# Variants of a minibinder against ribosomal protein eL31

The target is the archaeal large ribosomal subunit protein eL31.

Target sequence: MERVYTVPLGRAWNAQGYRRSEKAMTLLKEFTKRHMKPTEIVIDTAVNEAIWARGIYKPPRKIRVKMTRDGEGVVTVTMAEGEG

Starting binder: SLLGQILRIQAQMEAIAESGDRSRAARERFADLAEALQDRVMDVIDENGQATERNQSRLAQLIMNLLDTGMEPDRVRGVNSDILDLTHEAMAAQ

In silico complex, binder last:
């Protein structure tokens, strides 16, 4: 099963500066748990890089991802590539 | 009804935008409503057999645009109208 989501990450900016990117990753994982009910979450390297791309203190306030759940319940989170 | 829920969520987002409240709490509530809106529109798309990658990507982009409005009332209403258009298209496919 595949789903494309825009994940709001703005709450990460409530954390103190150095912790913001870590908080953004936590928010992404929590969103994934709520929507995909995974047994395991695998964050693709590109997603991790997107969250850290603007520096330690400035994660994106939202991120567009594709979530793919296999038959085992493992959800892989990748960057969404638009078709249009 | 899913459509009723969508309209109520959009009305709440528009009310926050019109209020002028730009506090942390207002921004967080707006983002929570955007997530709920995404879920309800996805439910409509899925229920009507229209959950193609193209339509999911269109919805995700519209939600991203909504979060980029800065809660400006006219922009919020404009993006909400586009989201409703997608919703009605999915419903009309049946």
């Amino acid at each position: 099963m595949e789903r494309v989501y825009t994940v709001p990450l703005g709450r990460a900016w409530n954390a103190q500066g150095y912790r913001r990117s870590e908080k953004a990753m936590t928010l992404l994982k929590e969103f994934t748990k709520r929507h995909m009910k995974p047994t395991e979450i695998v964050i693709d390297t590109a997603v991790n890089e997107a969250i850290w791309a603007r520096g330690i203190y400035k994660p994106p306030r939202k991120i567009r991802v594709k979530m793919t759940r296999d038959g085992e319940g493992v959800v892989t989170v990748t960057m969404a590539e638009g078709e249009g | 009804s899913l459509l009723g829920q969508i309209l109520r969520i959009q009305a709440q987002m528009e009310a926050i935008a019109e209020s002028g409240d730009r506090s942390r709490a207002a921004r967080e509530r707006f983002a929570d409503l955007a997530e709920a809106l995404q879920d309800r529109v996805m439910d409509v798309i899925d229920e009507n057999g229209q959950a193609t990658e193209r339509n999911q990507s269109r919805l995700a982009q519209l939600i991203m645009n909504l979060l980029d409005t800065g809660m400006e009332p006219d922009r919020v209403r404009g993006v909400n109208s586009d989201i409703l258009d997608l919703t009605h298209e999915a419903m009309a496919a049946q």

All structures and binding effects described here are computed, not measured.

## 1. Position 56

The first candidate changes Q to H at position 56, in the binder's helix 3. Q56 rests against target R3 and V4 and hydrogen-bonds to the V4 backbone. The change is predicted to decrease affinity, so the starting sequence remains the working design. H56 keeps only the packing against V4, probably because its ring cannot reach the backbone as the glutamine amide does.

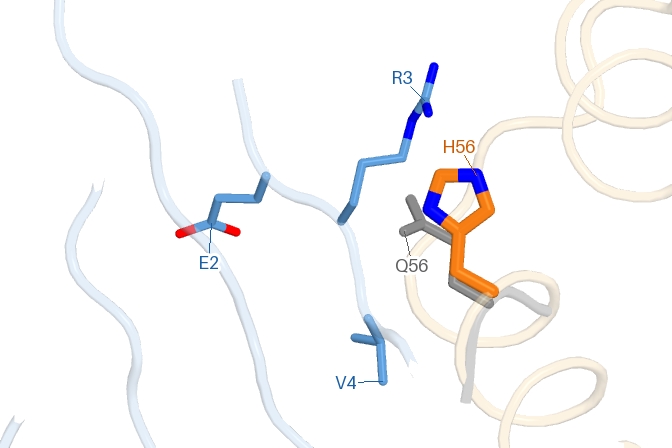
Q to H at position 56, with the old side chain gray, the new one orange and target E2, R3 and V4 blue. In every panel, a dashed line is a polar contact in that particular model; the description keeps to bonds found in a majority of the models.

## 2. Position 57

S to D at position 57 alters a helix 3 residue whose backbone hydrogen-bonds to target R64. The mutant is expected to bind less avidly than the working design. D57 only grazes target V4 and R64, and its charge apparently does not make up for the lost bond.

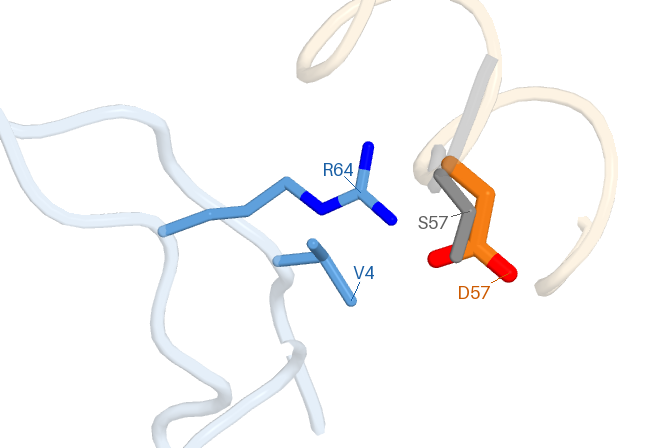
S to D at position 57, beside target V4 and R64.

## 3. Positions 32 and 46

This candidate combines D to W at position 32 with D to S at position 46. These helix 2 aspartates form salt bridges with target R11 and R3, respectively. Introduced into the working design, the pair produces a large loss in predicted binding. Both bridges vanish, as do binder E28's bridge to target R11 and binder S57's bond to target R64. Lost charge pairing is the likely cause, though neither substitution is isolated.

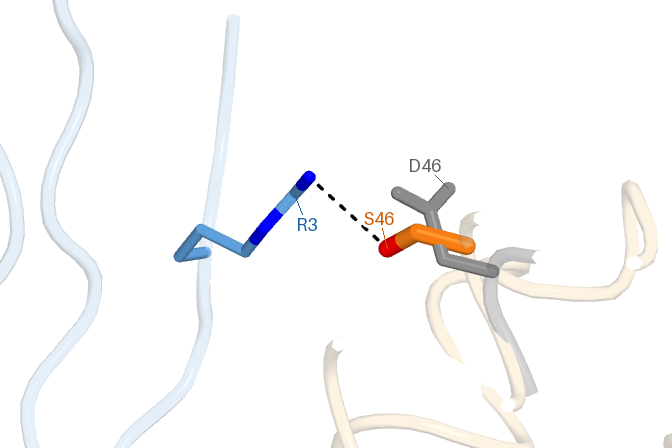
D to S at position 46, beside target R3.

## 4. Position 63

Binder I63, in helix 3, packs against target T6. After I to S at position 63, the binder is predicted to bind more loosely. Serine hardly reaches T6, which suggests that isoleucine's nonpolar bulk is useful here.

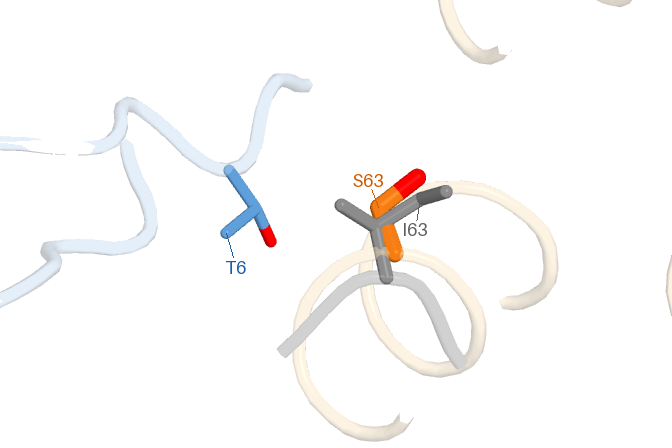
I to S at position 63, beside target T6.

## 5. Position 28

E to L at position 28 replaces a helix 2 glutamate that lies against target R11, forms a salt bridge with it and hydrogen-bonds to target N14. Predicted affinity goes down. Leucine retains the packing but can make neither polar interaction, which probably explains the drop.

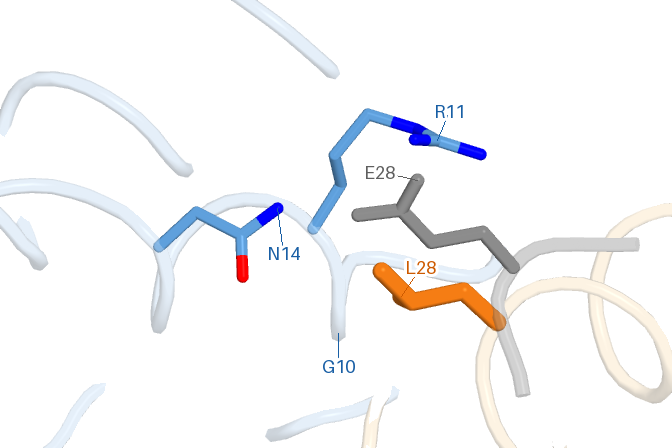
E to L at position 28, beside target G10, R11 and N14.

## 6. Position 35

Binder E35, in helix 2, sits against target F31 and H35, with a salt bridge to R34 and a hydrogen bond to H35. With E to Q at position 35, the modelled binder grips the target less well. Q35 still touches F31 and hydrogen-bonds to R34, but leaves H35, and binder A60 loses contact with target V4. The two side chains have similar shapes, so the charge seems to matter.

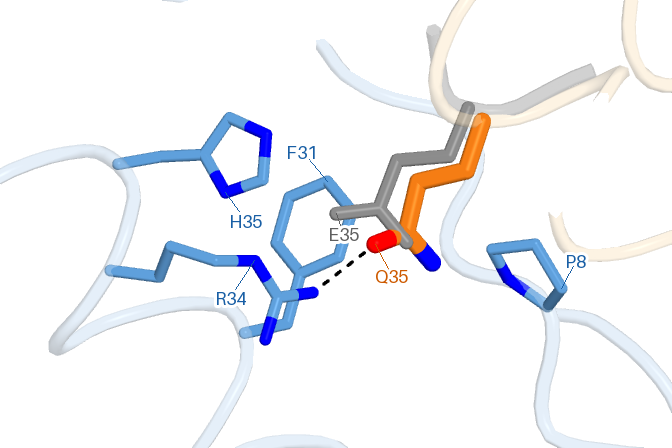
E to Q at position 35, beside target F31, R34 and H35.

## 7. Position 63

I to Y at position 63 puts an aromatic ring in place of the isoleucine that contacts target T6. The change sharply decreases computed affinity. No reliable bound structure emerges, so the contacts are unknown, but tyrosine may be too large for the space.

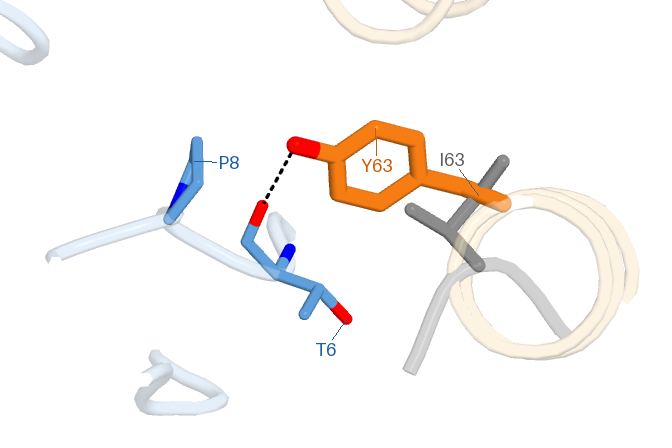
I to Y at position 63, beside target T6 and P8.

## 8. Positions 35 and 54

E to K at position 35 comes with R to E at position 54. Binder E35 engages target F31, R34 and H35, while R54, in helix 3, has no lasting target contact. The mutant is expected to bind far less avidly than the working design, and it cannot be placed with confidence. Repulsion between K35 and target R34 is plausible, although the two effects cannot be separated.

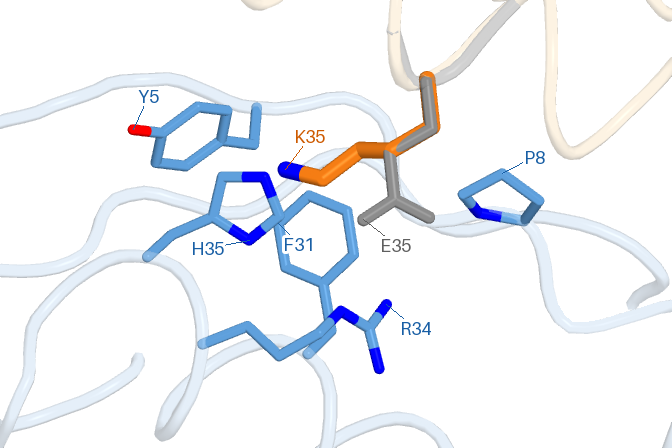
E to K at position 35, overlaid on the earlier design's pose near target F31, R34 and H35.

## 9. Position 64

M to A at position 64 shortens a helix 3 side chain that lies across target T6, K62 and R64. The substitution produces a gain in predicted binding and joins the working design. A64 touches only K62, so the contacts alone do not explain the gain. Methionine may crowd the target strands, and alanine also suits a helix.

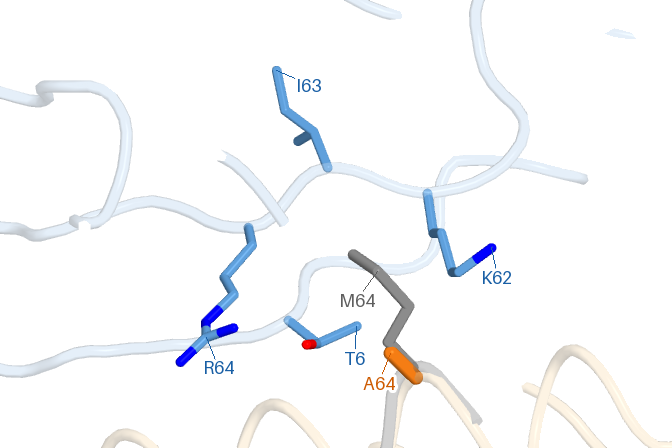
M to A at position 64, beside target T6, K62 and R64.

## 10. Position 38

Binder Q38, in helix 2, leans on target Y5 and hydrogen-bonds to the T6 backbone. After Q to K at position 38, the binder is predicted to bind much more loosely. Its placement is uncertain. Lysine cannot reproduce the amide's hydrogen bonding and may bring an unpaired charge against the target strand.

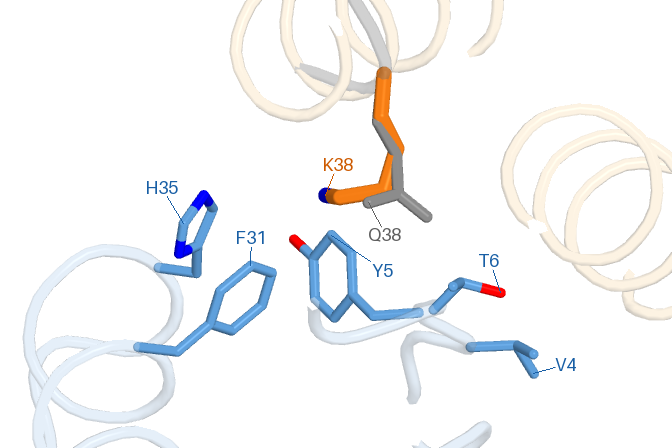
Q to K at position 38, overlaid on the earlier design's pose near target Y5 and T6.

## 11. Position 32

D to Q at position 32 neutralizes a helix 2 residue that pairs with target R11. Predicted affinity falls. Q32 makes no persistent contact, and binder E28 also loses its bridge to R11, as it does in candidate 3. The two acids may hold this arginine in place together.

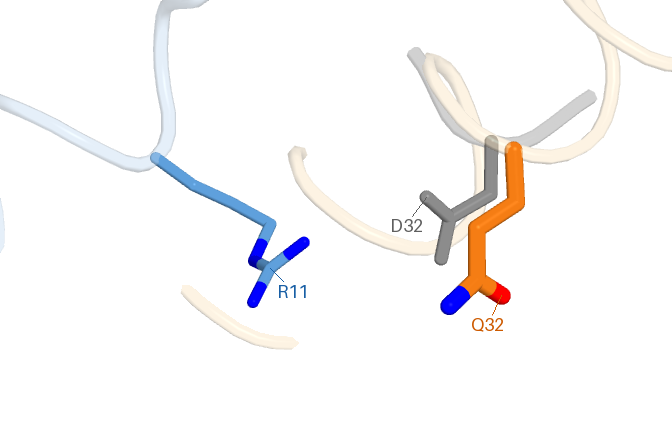
D to Q at position 32, beside target R11.

## 12. Position 57

S to L at position 57 replaces the serine whose backbone bonds to target R64. In the prediction, this binder grips the target about as well, and the working design keeps serine. L57 trades the bond for packing against target V4, while binder E53 no longer sits near the like-charged target E2. These effects may cancel.

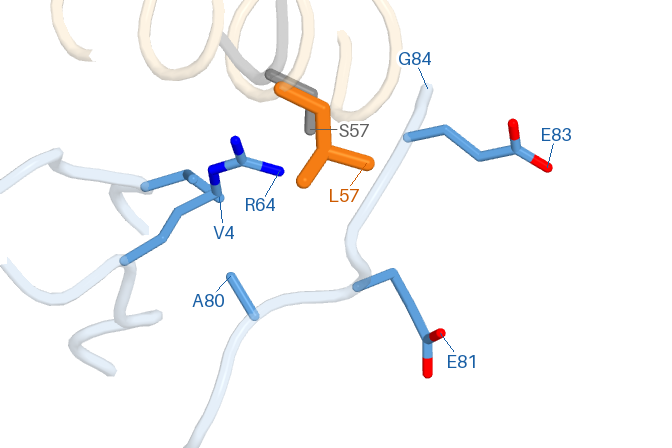
S to L at position 57, beside target V4 and R64.

## 13. Positions 35 and 67

This candidate pairs E to W at position 35 with L to K at position 67. Binder E35 contacts target F31, R34 and H35, and L67, in helix 3, rests on target P8 and K62. Together the changes greatly decrease predicted affinity. There is no dependable model of the complex. Losing the R34 salt bridge and placing lysine near K62 could both contribute.

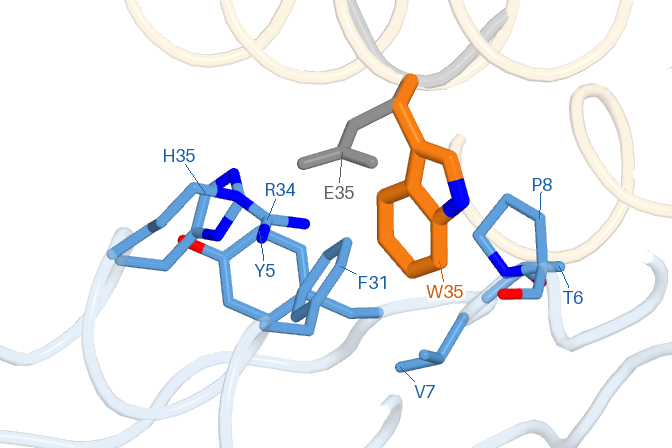
E to W at position 35, overlaid on the earlier design's pose near target F31, R34 and H35.

## 14. Position 64

A to L at position 64 enlarges the alanine that touches target K62. The mutant is expected to bind less avidly than the working design. Leucine adds contact with target T6, but binder S57 loses its bond to target R64 and binder D39 its packing against target H35. As with methionine, bulk here may keep the binder from seating well.

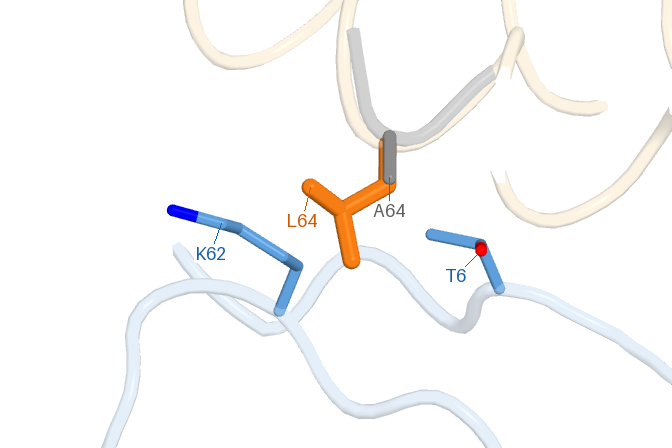
A to L at position 64, beside target T6 and K62.

## 15. Positions 24 and 63

R to N at position 24 accompanies I to N at position 63. Binder R24, in helix 2, packs against and hydrogen-bonds to target N14, while I63 meets target T6. The pair produces a large loss in computed binding. Each asparagine only brushes the old partner, and packing shifts at binder D39, A60, A64 and L67. A cost at position 63 would agree with the serine variant, but each substitution's share is unknown.

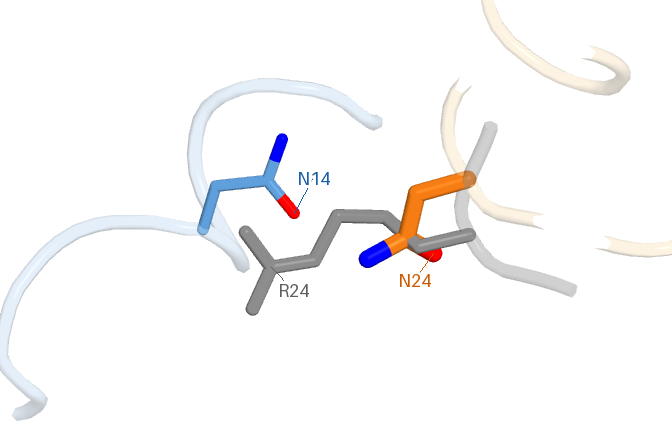
R to N at position 24, beside target N14.

## 16. Position 31

Binder A31, in helix 2, scarcely reaches target P8. After A to D at position 31, the binder is predicted to bind tighter, and this candidate becomes the working design. D31 now packs against P8. Its charge may also suit nearby target R11, although no salt bridge appears.

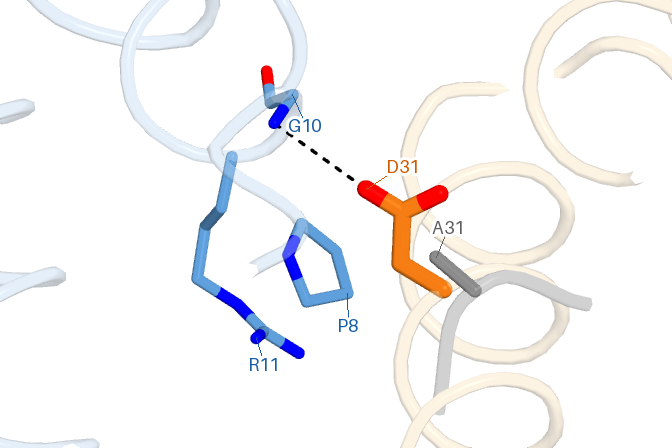
A to D at position 31, beside target P8, G10 and R11.

## 17. Position 60

A to Q at position 60 lengthens a helix 3 residue that nestles against target V4, Y5 and R64 and has a backbone hydrogen bond with T6. Predicted affinity drops steeply. Q60 adds hydrogen bonds to target R64 and the Y5 backbone, yet binder E53 loses its bridge to target K66 and binder Q56 its packing against V4. The larger side chain probably pushes the neighboring part of the helix away.

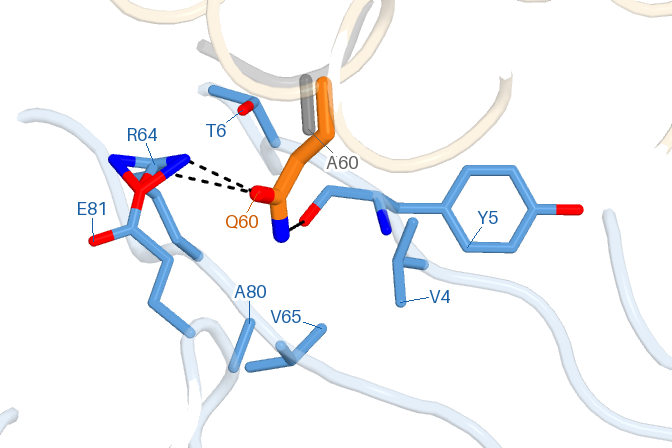
A to Q at position 60, beside target V4, Y5, T6 and R64.

## 18. Positions 28 and 39

E to D at position 28 comes with D to A at position 39, both in helix 2. Binder E28 engages target R11 and N14, and D39 touches and hydrogen-bonds to target H35. With both substitutions, the modelled binder grips the target far better, and both enter the working design. D28 keeps the glutamate's interactions, while A39 has little contact with H35, so the contacts do not explain the gain. A shorter acid might be better ordered, or alanine might stabilize the helix.

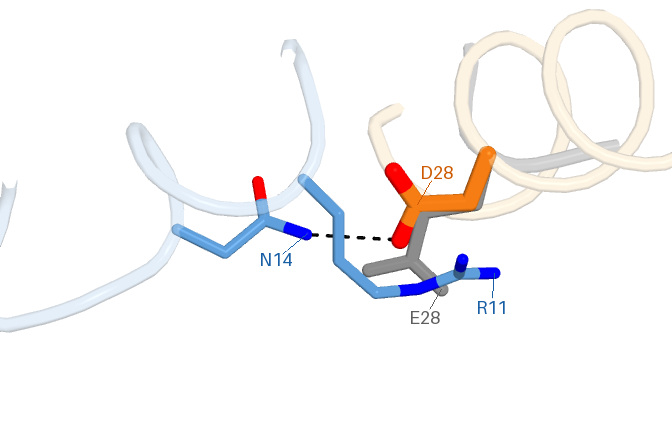
E to D at position 28, beside target R11 and N14.

## 19. Positions 28 and 54

This candidate combines D to E at position 28 with R to N at position 54. Binder D28 engages target R11 and N14, and R54 has no stable target partner. The changes leave predicted affinity about the same, and neither is kept. E28 makes the same contacts as D28, and N54 also lacks a steady partner. This points to A39 as the source of the previous gain, although the change at position 54 leaves some doubt.

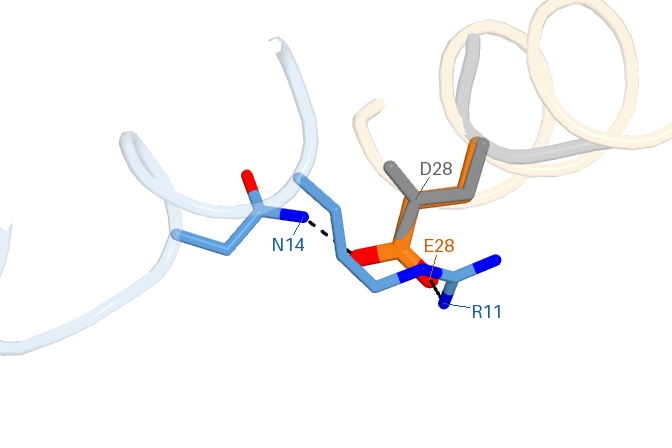
D to E at position 28, beside target R11 and N14.

## The resulting design

The best design is candidate 18, which carries E to D at position 28, A to D at position 31, D to A at position 39 and M to A at position 64. It is predicted to bind far better than the start, and its interface is modelled with confidence.

Final binder: SLLGQILRIQAQMEAIAESGDRSRAARDRFDDLAEALQARVMDVIDENGQATERNQSRLAQLIANLLDTGMEPDRVRGVNSDILDLTHEAMAAQ

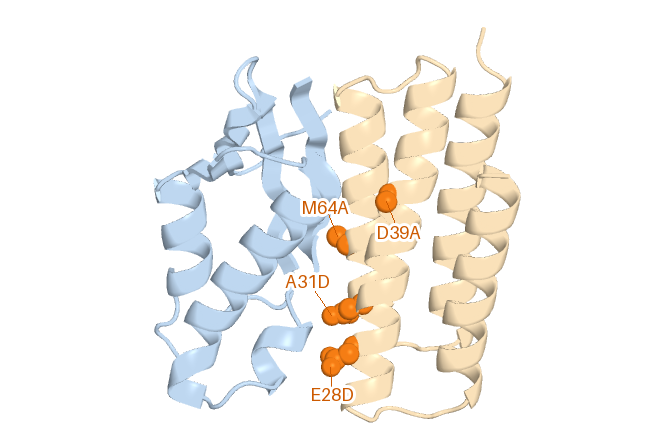
The final complex, with the target pale blue, the binder pale orange and the side chains that differ from the start as orange spheres.

## What this target wants from a binder

Along the binder's helix 2, the predictions favor acids facing the target's arginines: D or E at position 28 and D32 for target R11, and E35 for target R34. Binder D46 pairs with target R3 and binder R24 touches target N14, though neither is tested alone. Aspartate at position 31 is favored against target P8, and alanine is probably preferable to aspartate at position 39.

Against the target's strands, they favor glutamines at binder positions 38 and 56, which hydrogen-bond to the backbone, and small alanines at 60 and 64. Position 63 favors a medium-sized nonpolar side chain against target T6, and binder L67 may play a similar part against target P8 and K62. Position 57 accepts serine or leucine.

The changes to avoid are neutral or positive replacements for the acids that pair with arginines, added bulk at 60 or 64, a small polar or large aromatic residue at 63, and aspartate at 57.